The target is ribosome-associated translation inhibitor RaiA from a Marinimicrobia bacterium.

Target sequence (residues unprefixed): MNINFTARHFRAPDDLRDYAKDAVVRFEKHFDRIDQCEIVMLHENSVFMTEINLHIPQHDLYAKSSSPNGFKSIQGCIDKISSQIVKIVDQWKKHR

Starting antibody Fv (heavy chain H:, light chain L:, each numbered sequentially): VH: EVQLQQSGAELVKPGASVKLSCTASGFTSANNFVHWVKQRPEKGLEWIGRINLNTGKAKYDPKFQDKATITADTSSNTAYLQLSSLTSEDTAVYYCAGLHDFYIGYWGQGTTLTVSS VL: DIQMTQSPASLSASVGETVTITCRASGNVYNNLAWYQQKQGKSPQLLVYNANLRFDGVPSRFSGSGSGTQYSLKINSLQPEDFGSYYCQHSSESSRTFGGGTKLEIK

This is the structural model for those sequences.
């Protein structure tokens, strides 16, 4: 999986970047292959906004989340994508 | 909130190794890093490194790469700092710490290490 | 690697005075800067993060300012409990460098 992390209007420390990458890597347990993941963080007016695009075969999953805490803005996106994954996995169980 | 409890003081001989512990509580699922900081009275605060308690992945300041080993036990939310080949330069107080946002914000009480011949 | 130069190294002031402590970074730290207070025999405590945000429970007499390579901590109307050591720290690189510290003594 190719992971691209972009920070705008701030310099992301290694802890924040590593947290995001490690969180996204855990999605691989649900799929044979993840093609690409794009993580964009913006910091304005003391608020972080994170967007995550996860590209897997036949699906593009997207989430956006904001928080004054950079880690929580990432986690908000992770939670939303995890919910979308549950729906995809449940659909596969119904067709099997 | 976040609390960090450190192991007790250590008195050790030069050339030995020591393993210090730090048990964390009150961490959220979004932020499970433990940082280690060294303090000698005349040298101020020095960042040693940190570990992600969820993944066990550690990173170090280059100055400590060959001195320190940071590990974790995720089942007990405990981080460890191992210091090898001890010298008098390793005599210090060692703090573990948790983050507020990207910043060290919650400190343990410190562990005094004395290396004495 | 970014180096932090903190000044002054020591400072004496009276209760009620206003003091300013400065940190200069060898490169831009993009407001990824914190200030810590350490009282004798105690762990450090976070005062200010993101250059100018006060941590919970920190009195309003503490204020941080600056940008780029120059940052300051201002303490208005010093109280007896404010004596101790003060440190800045950047978190804009993979390593986290502290300033050399300022020892504040109350007359």
């Amino acid at each position: 999986m190719n992971i691209n992390f972009t920070a705008r209007h701030f310099r992301a420390p290694d802890d924040l970047r590593d947290y995001a990458k490690d969180a996204v890597v855990r999605f691989e347990k649900h799929f044979d292959r993840i093609d690409q993941c794009e993580i964009v963080m913006l910091h304005e007016n003391s608020v972080f906004m994170t967007e995550i695009n996860l590209h897997i075969p036949q699906h593009d999953l997207y989430a956006k989340s904001s928080s004054p805490n950079g880690f929580k803005s990432i986690q908000g996106c992770i939670d939303k994508i995890s919910s979308q994954i549950v729906k995809i996995v449940d659909q596969w169980k119904k067709h099997r | 909130e976040v609390q960090l409890q450190q192991s007790g003081a250590e008195l050790v001989k030069p050339g030995a190794s020591v393993k210090l512990s730090c048990t964390a509580s009150g961490f959220t699922s979004a932020n499970n890093f433990v940082h280690w900081v060294k303090q000698r009275p005349e040298k101020g605060l020095e960042w040693i490194g940190r570990i992600n308690l969820n993944t066990g992945k550690a990173k170090y300041d280059p100055k400590f790469q060959d001195k320190a080993t940071i590990t974790a036990d995720t089942s007990s939310n405990t981080a460890y700092l191992q210091l090898s080949s001890l010298t008098s330069e390793d005599t210090a107080v060692y703090y573990c710490a948790g983050l507020h946002d990207f910043y060290i914000g919650y400190w343990g009480q410190g562990t005094t290490l004395t290396v004495s011949s | 690697d970014i180096q932090m130069t903190q000044s002054p190294a020591s400072l004496s002031a009276s209760v009620g005075e206003t003091v300013t402590i400065t940190c200069r970074a060898s490169g831009n730290v993009y407001n990824n800067l914190a200030w810590y207070q350490q009282k004798q025999g105690k762990s450090p405590q976070l005062l200010v993060y993101n250059a100018n945000l006060r941590f919970d429970g920190v009195p309003s007499r503490f204020s941080g300012s600056g940008s780029g390579t120059q940052y300051s901590l201002k303490i208005n109307s010093l109280q007896p409990e404010d004596f101790g050591s003060y440190y800045c720290q950047h978190s804009s690189e993979s390593s986290r460098t502290f300033g050399g510290g300022t020892k504040l003594e109350i007359k």

All structures and binding effects here are computed predictions, not measurements.

## Variant 1: H:K57E and H:F102I

The incumbent, or best design so far, is the starting antibody. H:K57 in CDR-H2 forms a salt bridge with D22, and H:F102 in CDR-H3 packs against P13 and F48. Do these mutations diminish binding?

Prediction: Yes, greatly. No reliable binding pose emerges. Placing an acid near D22 and removing an aromatic ring could each hurt, but this variant cannot separate them.

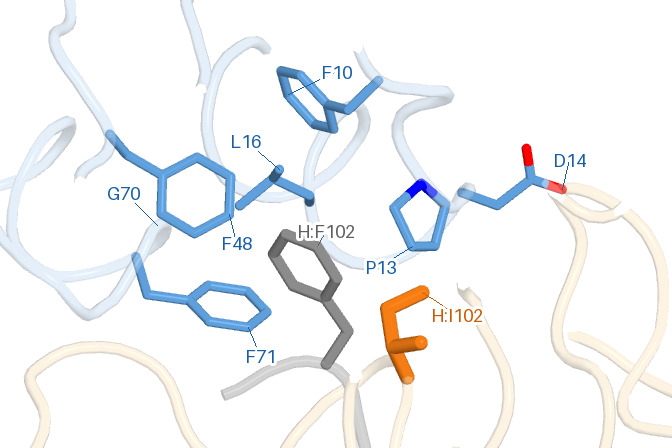
H:F102I overlaid on the incumbent's pose near P13 and F48, with the old side chain gray, the new one orange and target residues blue. Only one of the repeated predictions is pictured each time, with dashes for its possible hydrogen bonds; the text counts only contacts that most of the models share.

## Variant 2: L:N50T and L:L53Y

In CDR-L2, L:N50 only grazes H43 of the target, and L:L53 grazes S46. In which direction do the mutations push binding?

Prediction: Downward. L:T50 remains marginal, while L:Y53 packs against S46 and hydrogen-bonds to it. Elsewhere, contacts with D14 and R11 appear and H:A30 leaves F71. These changes do not readily explain the decline.

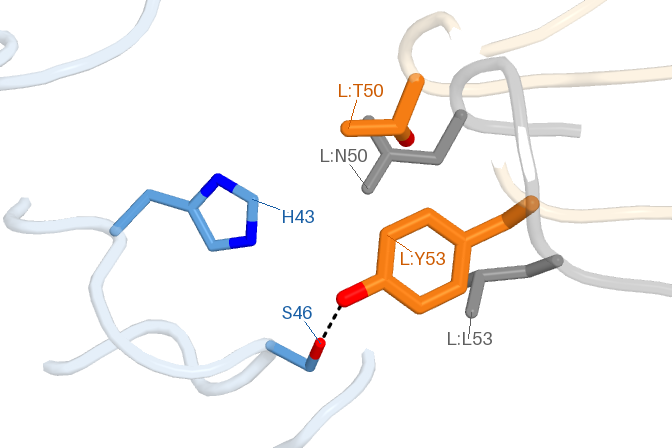
L:N50T and L:L53Y beside target residues H43 and S46.

## Variant 3: L:N32Q

L:N32 in CDR-L1 hydrogen-bonds to the backbone of R11. Is lengthening it to glutamine good or bad for binding?

Prediction: Good. L:Q32 keeps the hydrogen bond and also packs against F10 and R11. L:Y30 gains contact with F10, although H:A30 loses F71. The extra methylene probably lets the amide fit more snugly against this target loop. This variant becomes the incumbent.

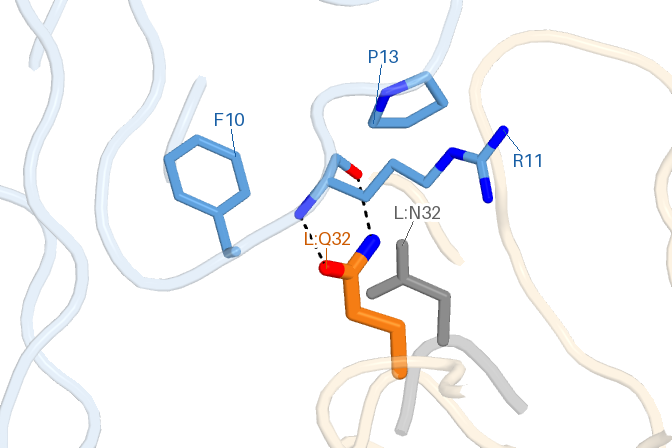
L:N32Q with F10, R11 and P13.

## Variant 4: H:F102I

In the new incumbent, H:F102 nestles among F10, P13, L16 and F48. How does isoleucine here compare in affinity?

Prediction: It falls far short, with no dependable pose. This mutation alone is enough for a large predicted loss. Isoleucine is hydrophobic too, but its shorter, branched shape probably cannot fill the space or meet the target's rings as phenylalanine does.

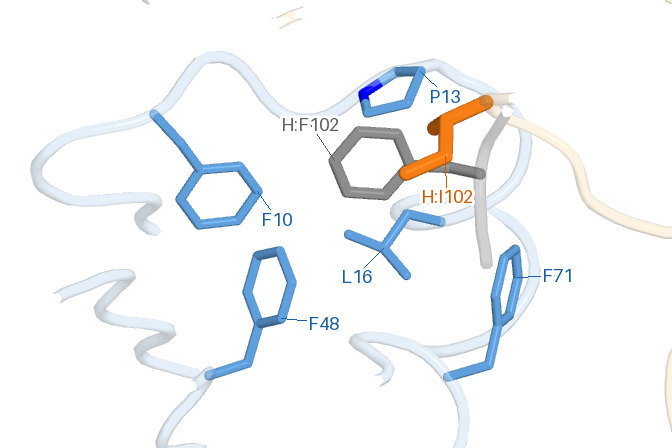
H:F102I overlaid on the incumbent's pose among F10, P13, L16 and F48.

## Variant 5: H:F33G

H:F33 in CDR-H1 rests against D15, Y19 and F71. Is binding diminished when glycine takes its place?

Prediction: Yes. H:G33 makes no lasting target contact, and D15 also loses its hydrogen bond with H:H35, its salt bridge with H:R50 and its packing with H:L99. The ring seems both to cover the target's aromatic surface and to support the neighboring contacts.

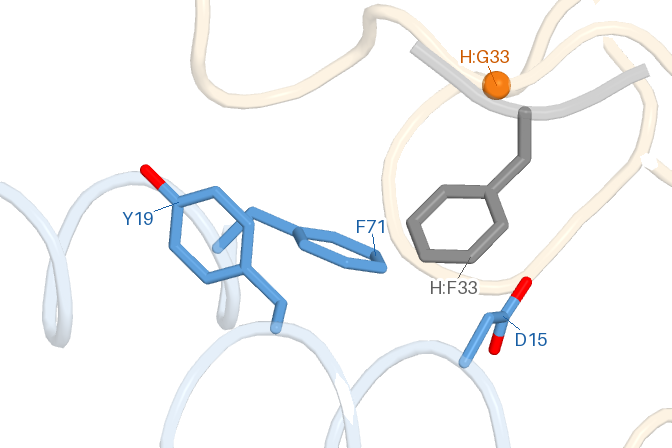
H:F33G with D15, Y19 and F71.

## Variant 6: H:S29T and L:R96F

H:S29 in CDR-H1 brushes Y19, while L:R96 in CDR-L3 forms a salt bridge with D15. Which way does this pair move binding?

Prediction: Sharply downward. The complex has no trustworthy pose. Phenylalanine cannot balance the charge on D15, making L:R96F the likelier cause, though neither mutation is tested alone.

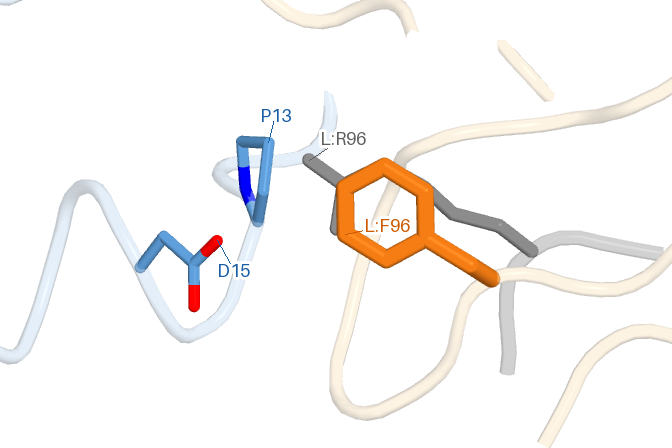
L:R96F beside P13 and D15.

## Variant 7: H:N31I and L:Q32L

H:N31 in CDR-H1 packs against F71. L:Q32 lies against F10 and R11 and hydrogen-bonds to the R11 backbone. Are hydrophobic replacements good or bad for binding?

Prediction: Very bad. H:I31 has no consistent contact, and L:L32 retains only its packing with R11. L:Y30 leaves F10 and H:D101 stops packing on N69, despite new contacts from H:R50 to D14 and H:F102 to F71. Leucine's inability to hydrogen-bond may matter, as may the lost H:N31 contact.

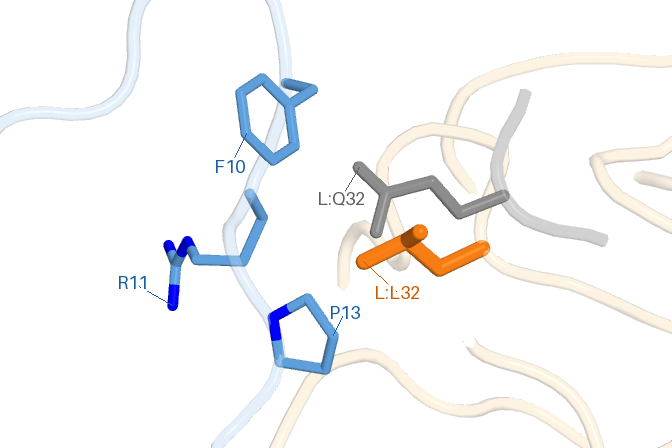
L:Q32L with F10, R11 and P13.

## Variant 8: H:D101N

H:D101 in CDR-H3 packs against N69 and hydrogen-bonds to the G70 backbone. How does its neutral counterpart compare with the incumbent in affinity?

Prediction: It matches closely. H:N101 keeps both interactions and adds a hydrogen bond to the P68 backbone, while H:A30 regains F71. The negative charge appears dispensable, plausibly because the polar partners here are backbone groups. The incumbent stays.

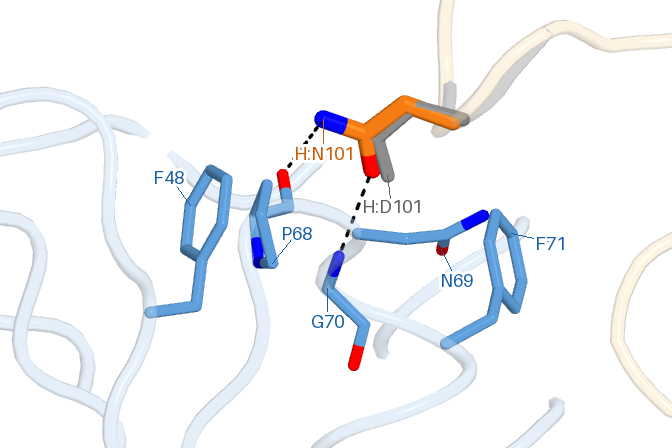
H:D101N beside P68, N69 and G70.

## Variant 9: L:Y30D and L:Q32N

Both CDR-L1 residues pack against F10 and R11, and L:Q32 also bonds to the R11 backbone. Is binding diminished by aspartate at L:30 with the original asparagine at L:32?

Prediction: Yes, severely, and no credible pose is found. An acid near R11 might look attractive, but both mutations remove packing surface. Since the starting design docks with L:N32, losing the tyrosine probably contributes.

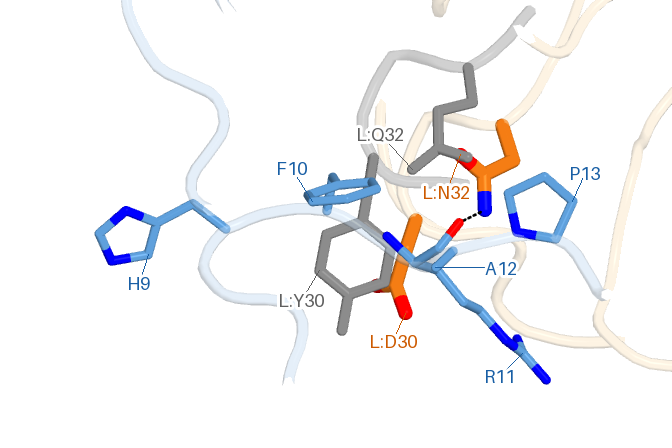
L:Y30D and L:Q32N along the target stretch from H9 to P13.

## Variant 10: H:K57E and H:L99M

H:K57 pairs with D22, and H:L99 in CDR-H3 packs against D15 and F71. In which direction do these mutations push binding?

Prediction: Downward. H:E57 sits near the like charges of D18 and D22, and H:M99 only skims D15. H:H35 and H:R50 lose their bonds to D15 as well. Repulsion and looser packing are both plausible causes.

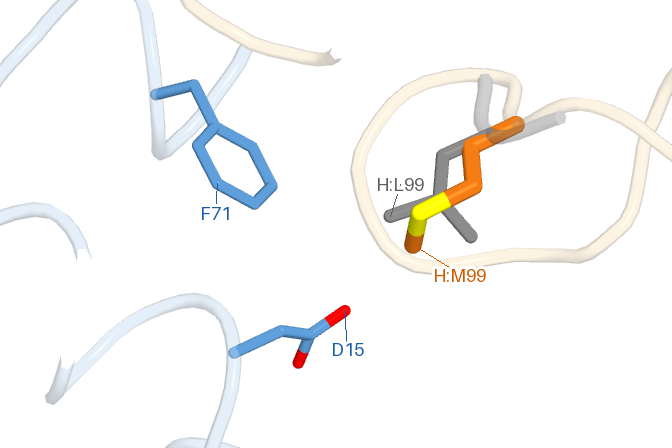
H:L99M with D15 and F71.

## Variant 11: H:K57M

Methionine preserves much of the length of H:K57, the salt-bridge partner of D22, without its charge. Good or bad for binding?

Prediction: Bad. H:M57 finds no stable contact, although the L:S92 backbone gains a hydrogen bond to R11. With even an uncharged replacement faring worse, the positive charge facing this acidic helix is probably what counts.

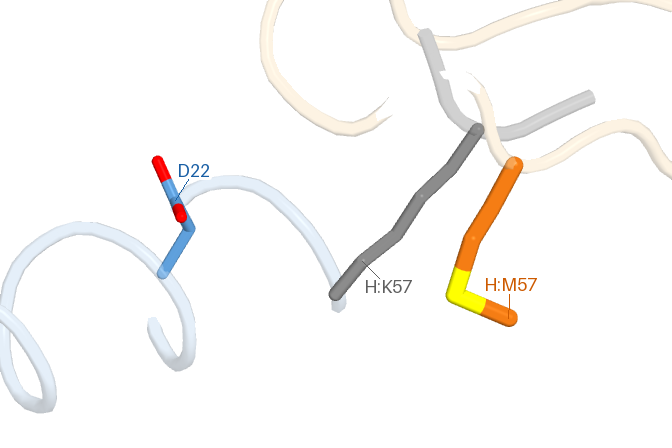
H:K57M beside D22.

## Variant 12: H:S29I and H:A30W

In the incumbent's CDR-H1, H:S29 lightly touches Y19, and H:A30 packs against Y19 and Q75. How do these bulkier side chains compare in affinity?

Prediction: They perform about equally well. H:I29 meets Q75, and H:W30 spreads across F71, K72 and Q75, while H:L99 loses its packing with D15. This edge seems to accommodate bulk, perhaps by trading one contact for another. The incumbent stays.

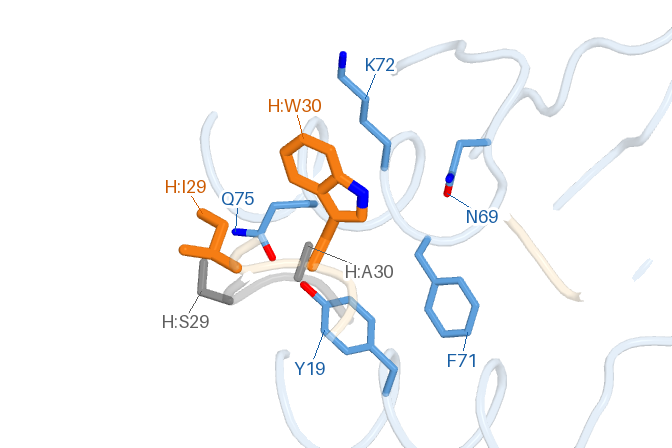
H:S29I and H:A30W near Y19, F71, K72 and Q75.

## Variant 13: H:K59S and H:F102S

H:K59 in CDR-H2 forms a salt bridge with D14, and H:F102 sits among F10, P13, L16 and F48. Do serines here diminish binding?

Prediction: Yes, greatly. H:S59 loses steady contact and H:S102 merely grazes F71. H:H35 and H:L99 lose D15, and H:D101 loses its bond to G70, though contacts with D14 and S46 appear elsewhere. As with isoleucine, the missing ring probably matters, and the lost charge may add to the cost.

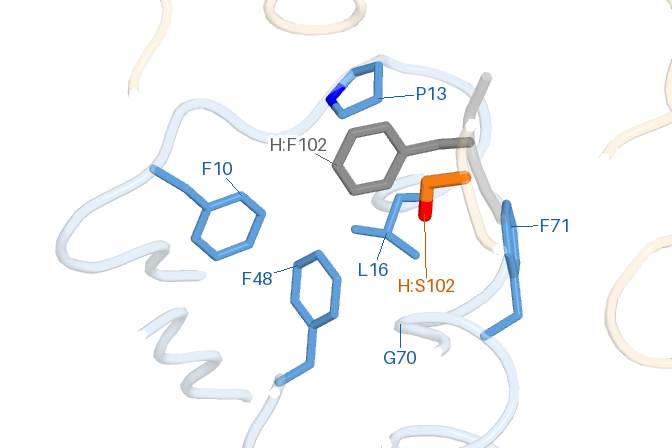
H:F102S among F10, P13, L16, F48 and F71.

## Variant 14: H:K59R and L:S92G

H:K59 pairs with D14, while L:S92 in CDR-L3 packs against R11. Which way do these mutations move binding?

Prediction: Upward. H:R59 packs against D14 and forms salt bridges with both D14 and D18. L:G92 only brushes P13, and L:Y30 gains a hydrogen bond to R11. Arginine's broad charged group may span the acids better, or glycine may let the light chain settle differently. Both mutations enter the new incumbent.

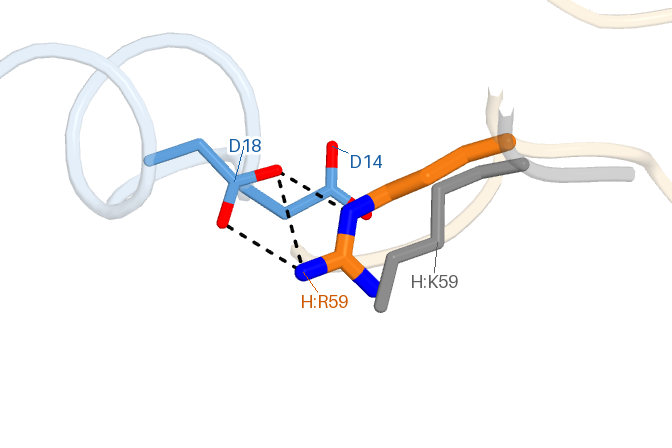
H:K59R with D14 and D18.

## Variant 15: H:R50L and L:E93Q

H:R50 in CDR-H2 forms salt bridges with D14, D15 and D18. L:E93 in CDR-L3 packs against R11, pairs with R17 and makes a backbone-to-backbone hydrogen bond with D14. Is removing both charges good or bad for binding?

Prediction: Bad. H:L50 merely packs against D15, L:Q93 keeps only the backbone bond, and H:H35 loses its bond to D15. The missing salt bridges likely explain the decline, though each mutation's share is unknown.

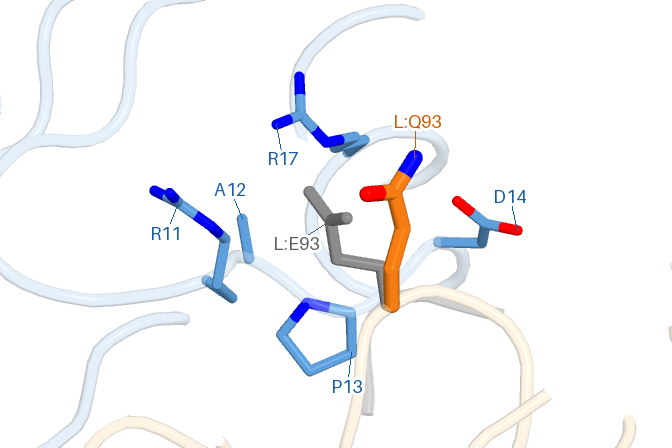
L:E93Q with R11, D14 and R17.

## Variant 16: L:Y30R and L:R96Q

L:Y30 packs against R11 and hydrogen-bonds to it, and L:R96 pairs with D15. How does this variant's affinity compare with the incumbent's?

Prediction: It falls far short. L:R30 packs against F10 but brings a positive charge near R11, and L:Q96 holds no steady contact. L:S94 gains a hydrogen bond to D14, while H:N31 leaves F71. Adding repulsion while removing an attraction is the probable problem.

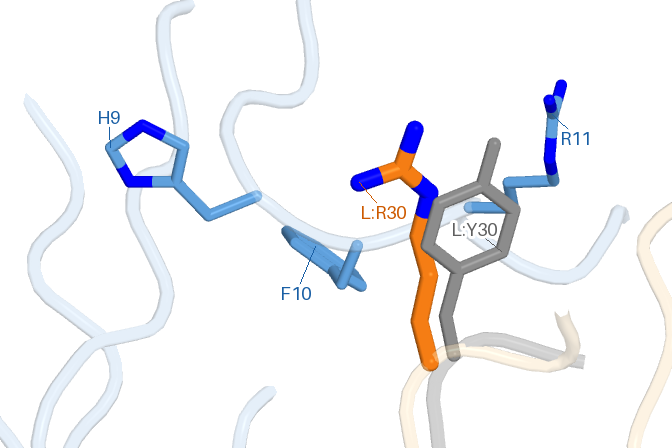
L:Y30R beside the target's H9, F10 and R11.

## Variant 17: H:N54R and H:D101N

H:N54 in CDR-H2 has no persistent target contact. H:D101 packs against N69 and bonds to the G70 backbone. Does this pair diminish binding?

Prediction: No, it enhances it. H:N101 again keeps those contacts and adds the P68 backbone bond. H:R54 lies near the like charge of R26, so its contacts do not explain the gain. H:D101N alone made little difference on an earlier incumbent, which hints at a role for H:N54R or the combination without isolating either. Both are carried forward.

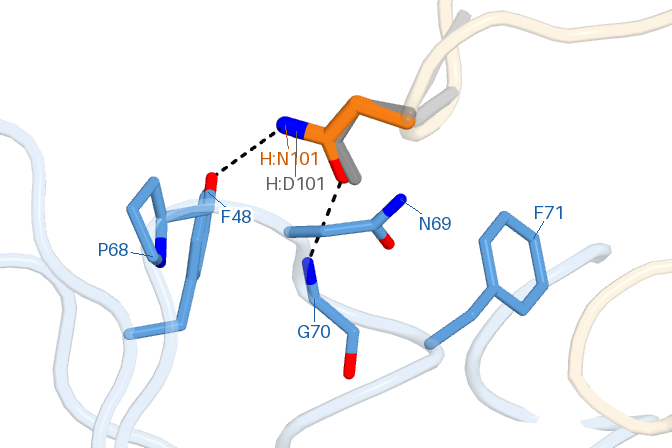
H:D101N with P68, N69 and G70.

## What this target wants

The best design is variant 17, carrying H:N54R, H:K59R, H:D101N, L:N32Q and L:S92G. Its predicted binding is far better than the starting antibody's, and its modelled interface is confident.

Final sequence: VH: EVQLQQSGAELVKPGASVKLSCTASGFTSANNFVHWVKQRPEKGLEWIGRINLRTGKARYDPKFQDKATITADTSSNTAYLQLSSLTSEDTAVYYCAGLHNFYIGYWGQGTTLTVSS VL: DIQMTQSPASLSASVGETVTITCRASGNVYNQLAWYQQKQGKSPQLLVYNANLRFDGVPSRFSGSGSGTQYSLKINSLQPEDFGSYYCQHSGESSRTFGGGTKLEIK

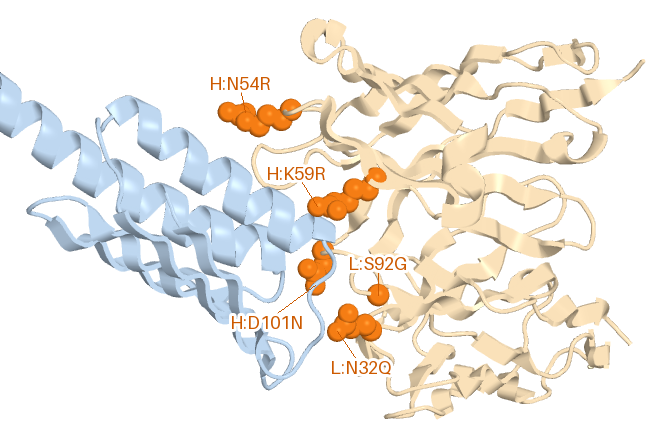
The final complex, with the target pale blue, the binder pale orange and side chains that differ from the start as orange spheres.

The predictions favor positive charges facing the helix that carries D14, D15, D18 and D22: arginine at H:50, H:59 and L:96, and lysine at H:57. H:H35 supplies a hydrogen bond to D15, and acidic L:E93 complements R17. Among the charge removals here, only the one at H:57 was tested alone.

They also favor aromatic packing, with H:F102 among F10, P13, L16 and F48, and H:F33 against Y19 and F71, alongside H:L99 on D15 and F71. The F10–R11 loop appears best served by tyrosine at L:30 and glutamine at L:32, which combine packing with hydrogen bonding. At H:101, either aspartate or asparagine can bond to the target backbone.

The predictions argue against shrinking those aromatics, neutralizing the salt bridges, or placing like charges at H:57 or L:30. Extra contacts at the margins, from CDR-L2 or bulky residues at H:29 and H:30, bring no predicted gain in the variants tried.